The target is a glutaredoxin from Pseudomonadota, a small redox protein. The binding site surrounds its active-site cysteine motif and includes neighbouring loops and helices.

Target sequence: MTGVVIYSSDWCPYCMRAKQLLASKGVDYEEIRVDGEPAIRAEMTRKAGRTSVPQIWIGSTHVGGCDDLYALERAGKLDALLQNPA

Starting minibinder, 93 residues: DKLEVKAFDEDEVDGKPKKEDVLEEDVDKDTGVIIFIVRINNILFVGVRDVKPGTTLTVELTVVVDGVTYLVTVTVVRDEDGNLYITATAVPQ

Structure prediction before any mutation:
Amino acid sequence: MTGVVIYSSDWCPYCMRAKQLLASKGVDYEEIRVDGEPAIRAEMTRKAGRTSVPQIWIGSTHVGGCDDLYALERAGKLDALLQNPA
Amino acid sequence: DKLEVKAFDEDEVDGKPKKEDVLEEDVDKDTGVIIFIVRINNILFVGVRDVKPGTTLTVELTVVVDGVTYLVTVTVVRDEDGNLYITATAVPQ
Repeated sequence: MTGVVIYSSDWCPYCMRAKQLLASKGVDYEEIRVDGEPAIRAEMTRKAGRTSVPQIWIGSTHVGGCDDLYALERAGKLDALLQNPA
Repeated sequence: DKLEVKAFDEDEVDGKPKKEDVLEEDVDKDTGVIIFIVRINNILFVGVRDVKPGTTLTVELTVVVDGVTYLVTVTVVRDEDGNLYITATAVPQ
């Protein structure tokens, strides 16, 4: 299974929006919660280069946050990436 | 179904609300703090931005969710060290 990973927080509306889009594609994503976990947030920051949630990977590709995921969808590129992650 | 309320700092999120999901937005004239309410499913997300150190603010907003009017009370505190504390409650009217 090629992994889709999302770092997320329970209080974040855009984490919910990103998960909704992934679920609409039938994707079984792995959710990594940062709530109350400063070490996990530090790991996300190191890997993504950003401190904000959500941060999303499809395979080895760092997609970015919620707006970045939706931009792939609007450009018609998300389905292909989900099917053929690098 | 129970309506949940969650508060967040817009500076800690990577995304923007869709215009149609924004139920209410207010700008506090004295502090410049922007408070906005976004609904997703049965959750009201109360976002804040432009909160300066030393700010204490309580705002009441009214939203309608599925025909029910809610009074949303938001308290925003940013201390002199920059630590941000947000609470929000929604009470059906």

All structures and changes in binding described here are computed predictions, not experimental observations.

At the start, the binder's strands cover target Trp11, Pro13 and Met16, while a long binder loop runs past target Tyr14, Val53 and Asp67. Each design is compared with the parent sequence, the best so far, and its mutations are kept only if it scores above that parent.

## Design 1

Problem: How do the binder loop mutations P17V and N41H fare?

Solution: The design scores below the parent sequence. Binder Pro17 rests against target Tyr14, while Asn41 only grazes target Met16 and Gln20. The variant cannot be placed reliably, so its contacts are unknown; losing proline may loosen the loop.

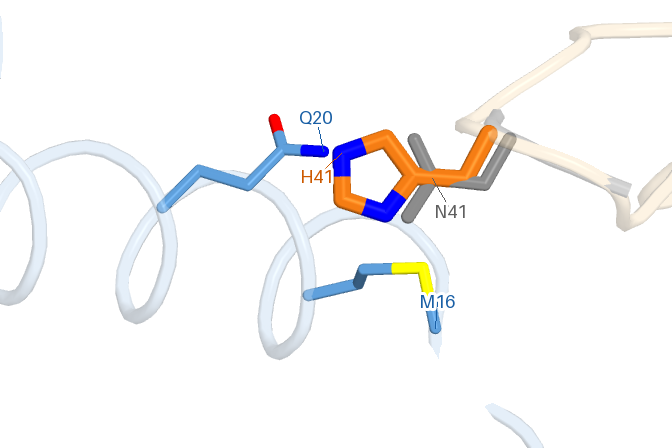
N41H near target Met16 and Gln20, with the old side chain gray, the new one orange and target residues blue. Throughout, dashed lines are the polar contacts of just the one model drawn; the text follows the consensus of the predictions, so the two can differ.

## Design 2

Problem: What follows from G15W and D21Q in the long loop?

Solution: The pair scores far below the parent, with no dependable pose. Binder Gly15 skims target Tyr14 and Asp67, and Asp21 forms a salt bridge with target Arg17. Tryptophan may crowd the loop, and neutral glutamine cannot preserve the charge pair.

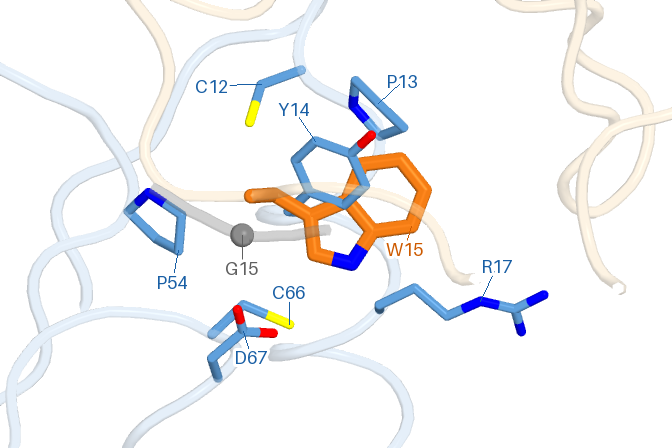
G15W laid onto the parent's pose, near target Tyr14, Cys66 and Asp67.

## Design 3

Problem: Does the loop benefit from two tyrosines, G15Y and P17Y?

Solution: No, it scores far below the parent. Binder Gly15 and Pro17 both lie beside target Tyr14, and their distinctive backbone preferences may shape the loop. With the variant's placement uncertain, that remains an inference.

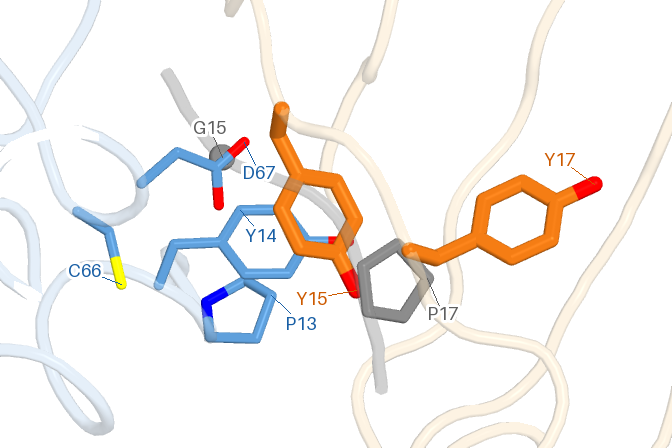
G15Y and P17Y laid onto the parent's pose, near target Tyr14 and Asp67.

## Design 4

Problem: What happens with the loop mutations K16T and N41D?

Solution: This design scores far above the parent, and both mutations are kept. Binder Thr16 retains lysine's backbone hydrogen bond to target Asp67 and adds one through its hydroxyl. Binder Asp41 lies against target Met16 and hydrogen-bonds to Gln20, residues that asparagine only brushed. Either short polar side chain could account for the gain.

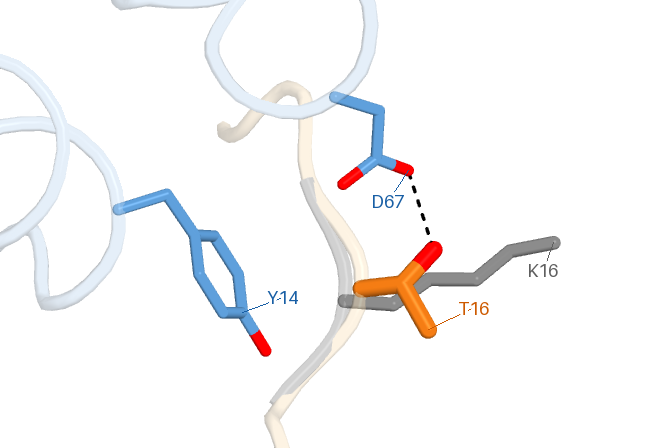
K16T beside target Tyr14 and Asp67.

## Design 5

Problem: Where does a loop carrying E10P and V13Y rank?

Solution: It scores below the parent. Binder Tyr13 keeps valine's contacts with target Cys12 and Tyr14 and adds Val53, while Pro10 replaces an unengaged glutamate and scarcely reaches target Tyr14. Binder Glu12 loses its backbone hydrogen bond to target Val53, perhaps without enough compensation here.

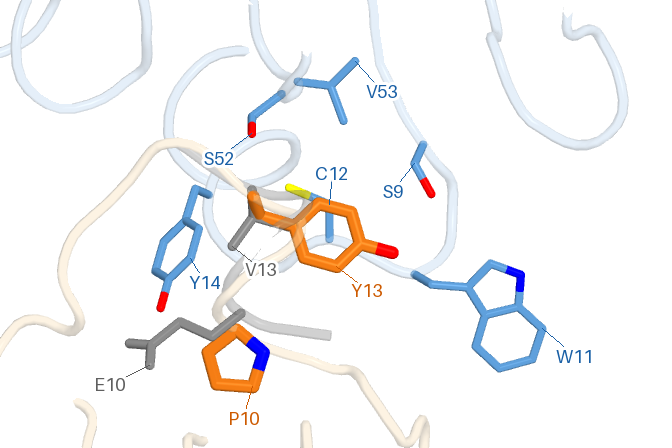
V13Y and E10P near target Cys12, Tyr14 and Val53.

## Design 6

Problem: Do the conservative mutations K6R in strand 1 and I40V in strand 3 matter?

Solution: Yes, the design scores above the parent and replaces it. Binder Arg6, like lysine, hydrogen-bonds to the target's Asp10 backbone and leans on its Trp11. Binder Val40 keeps target Met16 but gives up isoleucine's contacts with Pro13 and Arg17. These contacts do not explain the gain.

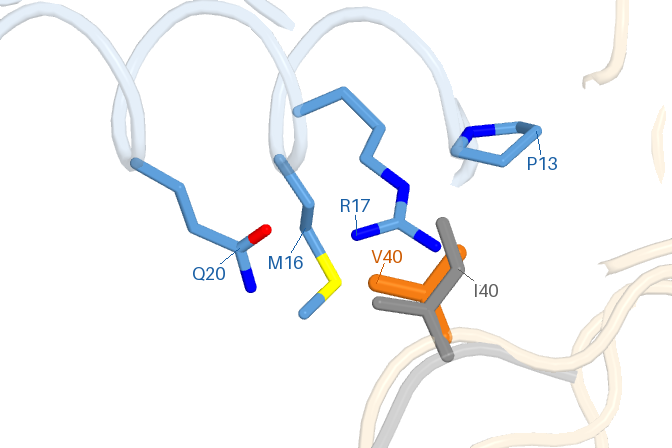
I40V near target Pro13, Met16 and Arg17.

## Design 7

Problem: What comes of D14P in the loop, R39K in strand 3 and F45M in strand 4?

Solution: The result scores far below the parent and has no trustworthy pose. Proline cannot reproduce binder Asp14's salt bridge to target Arg50 or donate a backbone hydrogen bond. Methionine lacks the ring with which binder Phe45 covers target Trp11, Cys12, Pro13 and Met16. Either loss seems costlier than changing the peripheral Arg39.

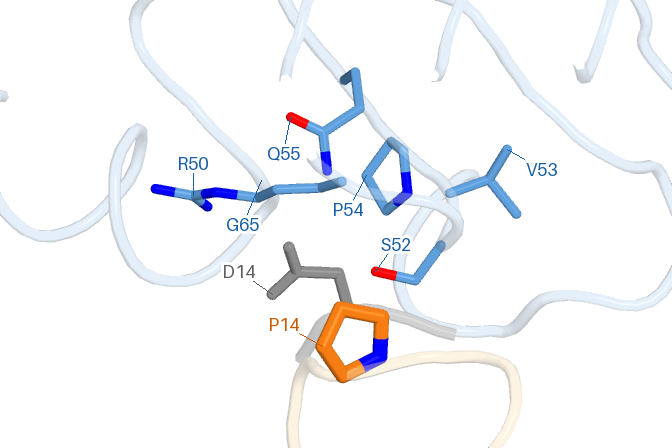
D14P laid onto the parent's pose, near target Arg50, Val53 and Gln55.

## Design 8

Problem: How does the loop respond to G15E and E20F?

Solution: The design scores far below the parent. Binder Phe20 makes new contacts with target Pro13, Tyr14 and Arg17, but Glu15 hardly meets target Asp67. Binder Asp14 loses hydrogen bonds to target Gln55 and Cys66, and Thr16 its backbone bond to target Asp67, which probably outweighs the added packing.

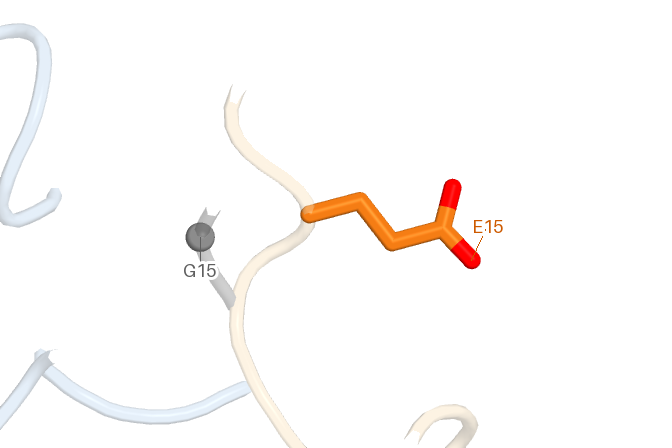
G15E, with the parent binder laid onto the new pose.

## Design 9

Problem: What is the effect of F8I in strand 1 with E12S in the loop?

Solution: Together they score far below the parent. Binder Ile8 still meets target Pro13, but Ser12 loses glutamate's backbone hydrogen bond to target Val53. The binder shifts, and its Asp14 loses bonds to target Arg50, Val53 and Gln55. New polar contacts elsewhere apparently cannot compensate.

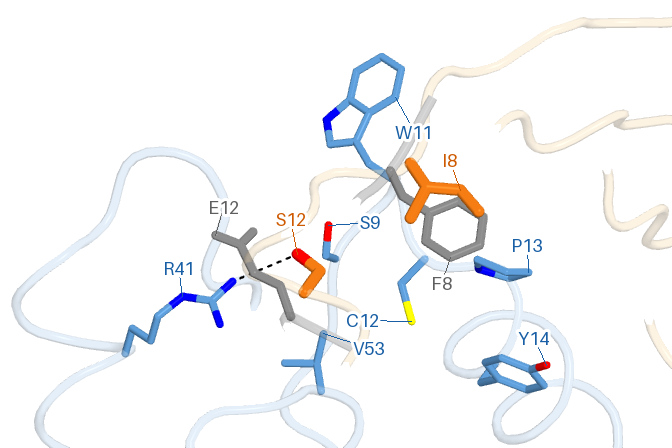
E12S and F8I near target Pro13, Arg41 and Val53.

## Design 10

Problem: How do the loop tyrosines V13Y and G15Y perform together?

Solution: They score far below the parent, without a reliable pose. Binder Val13 sits against target Cys12 and Tyr14, with Gly15 close by. Designs 2 and 3 also suggest that a ring fits poorly at position 15, although none tests it alone.

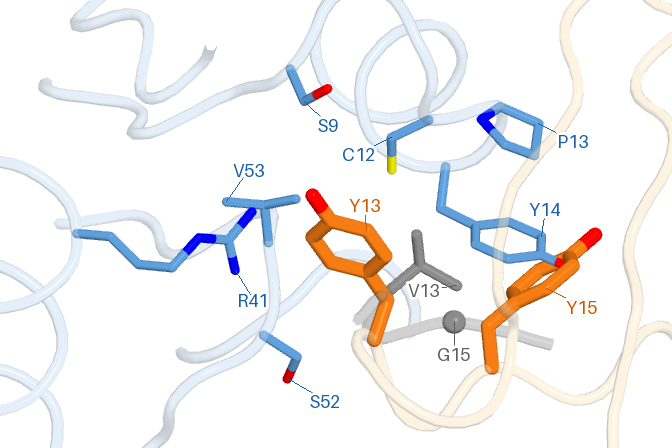
V13Y and G15Y laid onto the parent's pose, near target Cys12, Tyr14 and Val53.

## Design 11

Problem: What do D14T and P17L do in the loop?

Solution: This variant scores far below the parent. Binder Leu17 preserves proline's contact with target Tyr14. Binder Thr14 keeps the backbone bond to target Val53 but loses aspartate's links to Arg50, Gln55 and Cys66, suggesting that the carboxylate helps anchor this loop arrangement.

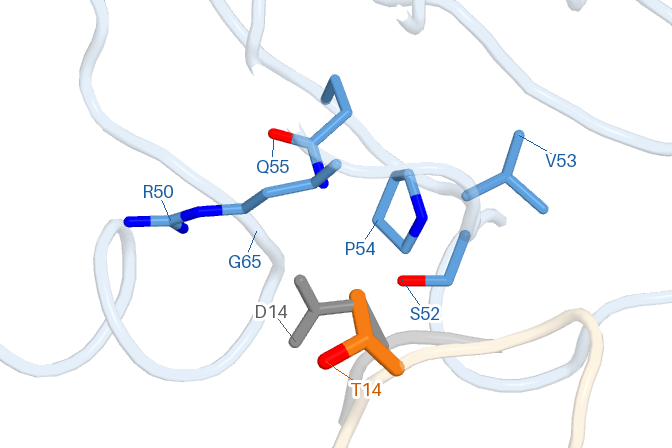
D14T near target Arg50, Val53 and Gln55.

## Design 12

Problem: How do two loop glutamates, G15E and D21E, compare with the parent?

Solution: They score far below it. Binder Glu15 presses closer than glycine to target Tyr14 and the like-charged Asp67, and binder Thr16 loses its hydrogen bonding to Asp67. Binder Glu21 drops the salt bridge to target Arg17 despite keeping its charge, so side-chain length may matter there.

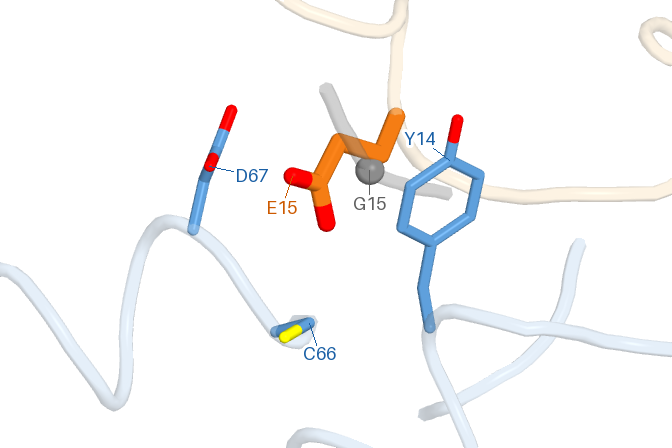
G15E beside target Tyr14, Cys66 and Asp67.

## Design 13

Problem: What happens when strand 1 takes R6K and F8Y?

Solution: The design scores below the parent. Binder Lys6 keeps arginine's contacts with target Asp10 and Trp11, and Tyr8 stays on target Pro13. Binder Glu10 even gains a hydrogen bond to target Tyr14, so the contacts leave the decline unexplained.

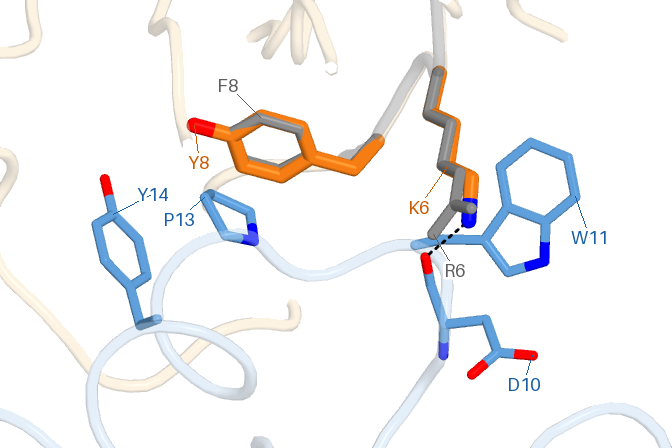
R6K and F8Y near target Asp10, Trp11 and Pro13.

## Design 14

Problem: How do V13Y and G15E in the loop combine with V38M in strand 3?

Solution: The combination scores above the parent, and all three are carried forward. Binder Tyr13 adds target Val53 to valine's contacts, and the longer Met38 newly reaches target Pro13. Unlike glycine, binder Glu15 hydrogen-bonds to the backbone of target Cys66 and Asp67, plausibly offsetting repulsion from Asp67. Binder Glu12 and Asp14 release their backbone bonds to target Val53. Since V13Y and G15E each appear in lower-scoring designs, their value seems to depend on their partners.

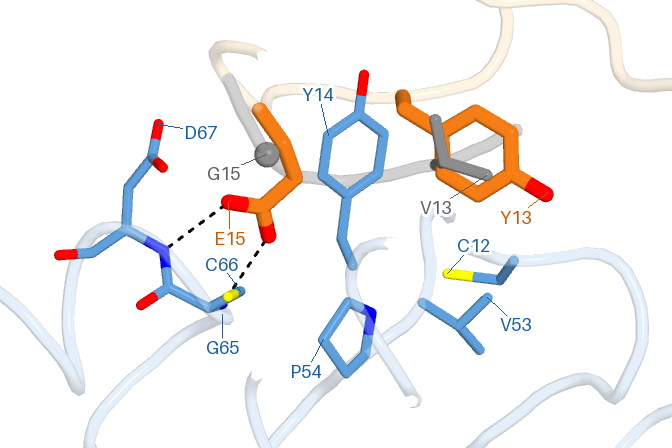
G15E and V13Y near target Tyr14, Val53, Cys66 and Asp67.

## Design 15

Problem: What results from R6Y in strand 1 and I43T in strand 4?

Solution: The pair scores below the new parent sequence. Binder Tyr6 stays against target Trp11 but lacks arginine's hydrogen bond to the Asp10 backbone. The smaller, more polar Thr43 loses isoleucine's contact with target Met16. Either loss could contribute.

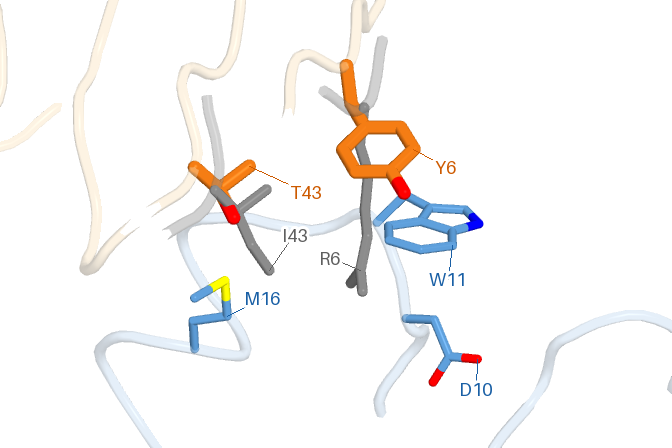
R6Y and I43T near target Asp10, Trp11 and Met16.

## Design 16

Problem: How do the strand mutations F8S and V40L fare?

Solution: They score far below the parent. Binder Ser8 abandons phenylalanine's packing against target Pro13 and Tyr14, while Leu40 extends beyond target Met16 to Arg17 and Gln20. The pose moves, and binder Tyr13 leaves target Tyr14 and Val53. Redistributing bulk may unseat the strands.

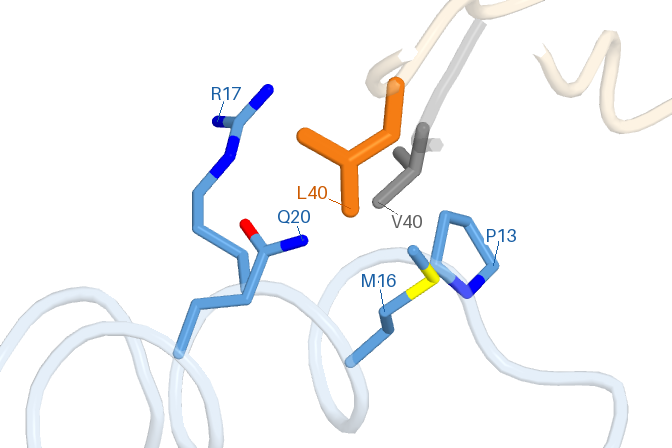
V40L near target Met16, Arg17 and Gln20.

## Design 17

Problem: What does pairing R6K with M38S do on the strands?

Solution: The variant scores below the parent. Binder Lys6 again matches arginine's contacts, but Ser38 loses methionine's hold on target Pro13, and binder Pro17 leaves target Tyr14. Reduced nonpolar packing is a plausible cause, though lysine may share responsibility.

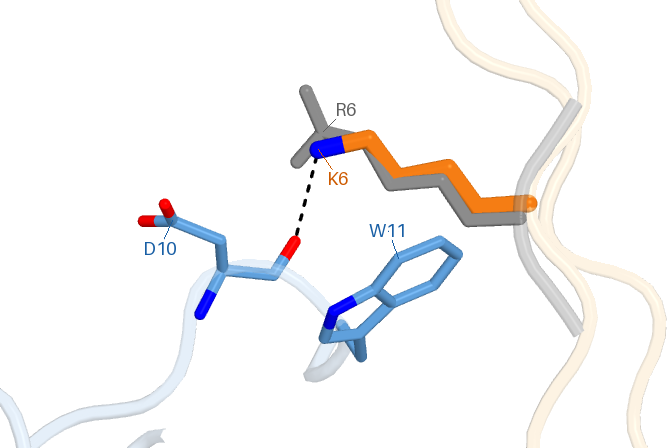
R6K beside target Asp10 and Trp11.

## Design 18

Problem: Where do E10L and D14Y in the loop, plus M38V, leave the design?

Solution: It scores far below the parent. Binder Leu10 loses glutamate's hydrogen bond to target Tyr14, while Val38 still touches target Pro13. Binder Asp14 makes little contact in this parent, as does its tyrosine replacement, yet binder Glu15 loses its bond to the target's Asp67 backbone. The mutations may disturb the loop's shape.

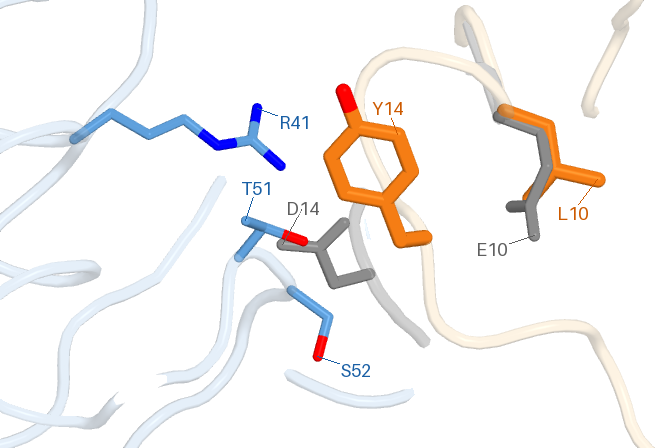
D14Y and E10L near target Arg41 and Ser52, with the parent binder laid onto the new pose.

## Design 19

Problem: What follows from T16K in the loop and F45N in strand 4?

Solution: This design scores far below the parent. Binder Lys16 keeps the backbone bond to target Asp67 but lacks threonine's side-chain bond. Binder Asn45 touches only target Pro13, losing phenylalanine's contacts with Trp11, Cys12 and Met16. A small polar amide probably suits this nonpolar patch poorly.

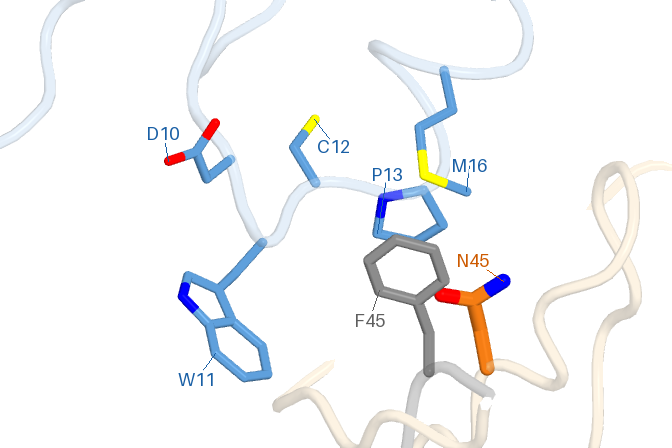
F45N near target Trp11, Cys12, Pro13 and Met16.

## What the target wants

Design 14 is the best overall and scores far above the start, carrying K6R, V13Y, G15E, K16T, V38M, I40V and N41D.

Final sequence: DKLEVRAFDEDEYDETPKKEDVLEEDVDKDTGVIIFIMRVDNILFVGVRDVKPGTTLTVELTVVVDGVTYLVTVTVVRDEDGNLYITATAVPQ

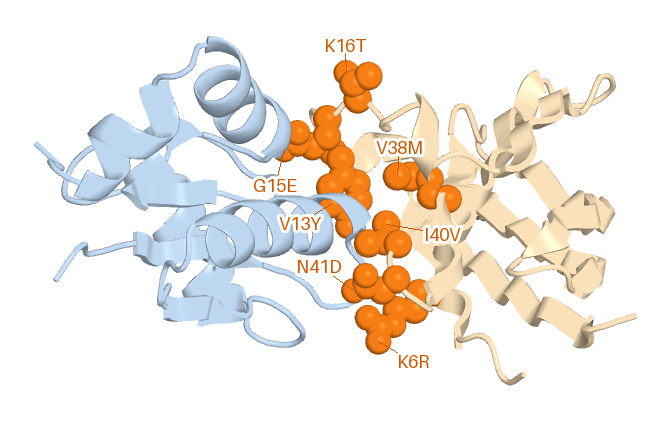
The final complex, with the target pale blue, the binder pale orange and mutated side chains as orange spheres.

The predictions favor nonpolar cover over target Trp11, Pro13 and Met16: phenylalanines at binder positions 8 and 45, supported by Met38, Val40 and Ile43. At the edges, they favor hydrogen-bonding partners, with binder Arg6 meeting the target's Asp10 backbone and binder Asp41 meeting target Gln20.

In the binder loop, they favor Thr16 for target Asp67, Asp21 for target Arg17, and Glu10 and Pro17 for target Tyr14. Binder Tyr13 and Glu15 score well in combination with Met38, where the glutamate reaches the target backbone at Cys66 and Asp67.

The predictions disfavor aromatic rings at binder position 15, replacing Asp14 or Pro17, and small polar residues at positions 8, 38, 43 and 45. Because every design changes several residues, these preferences are inferred from combinations.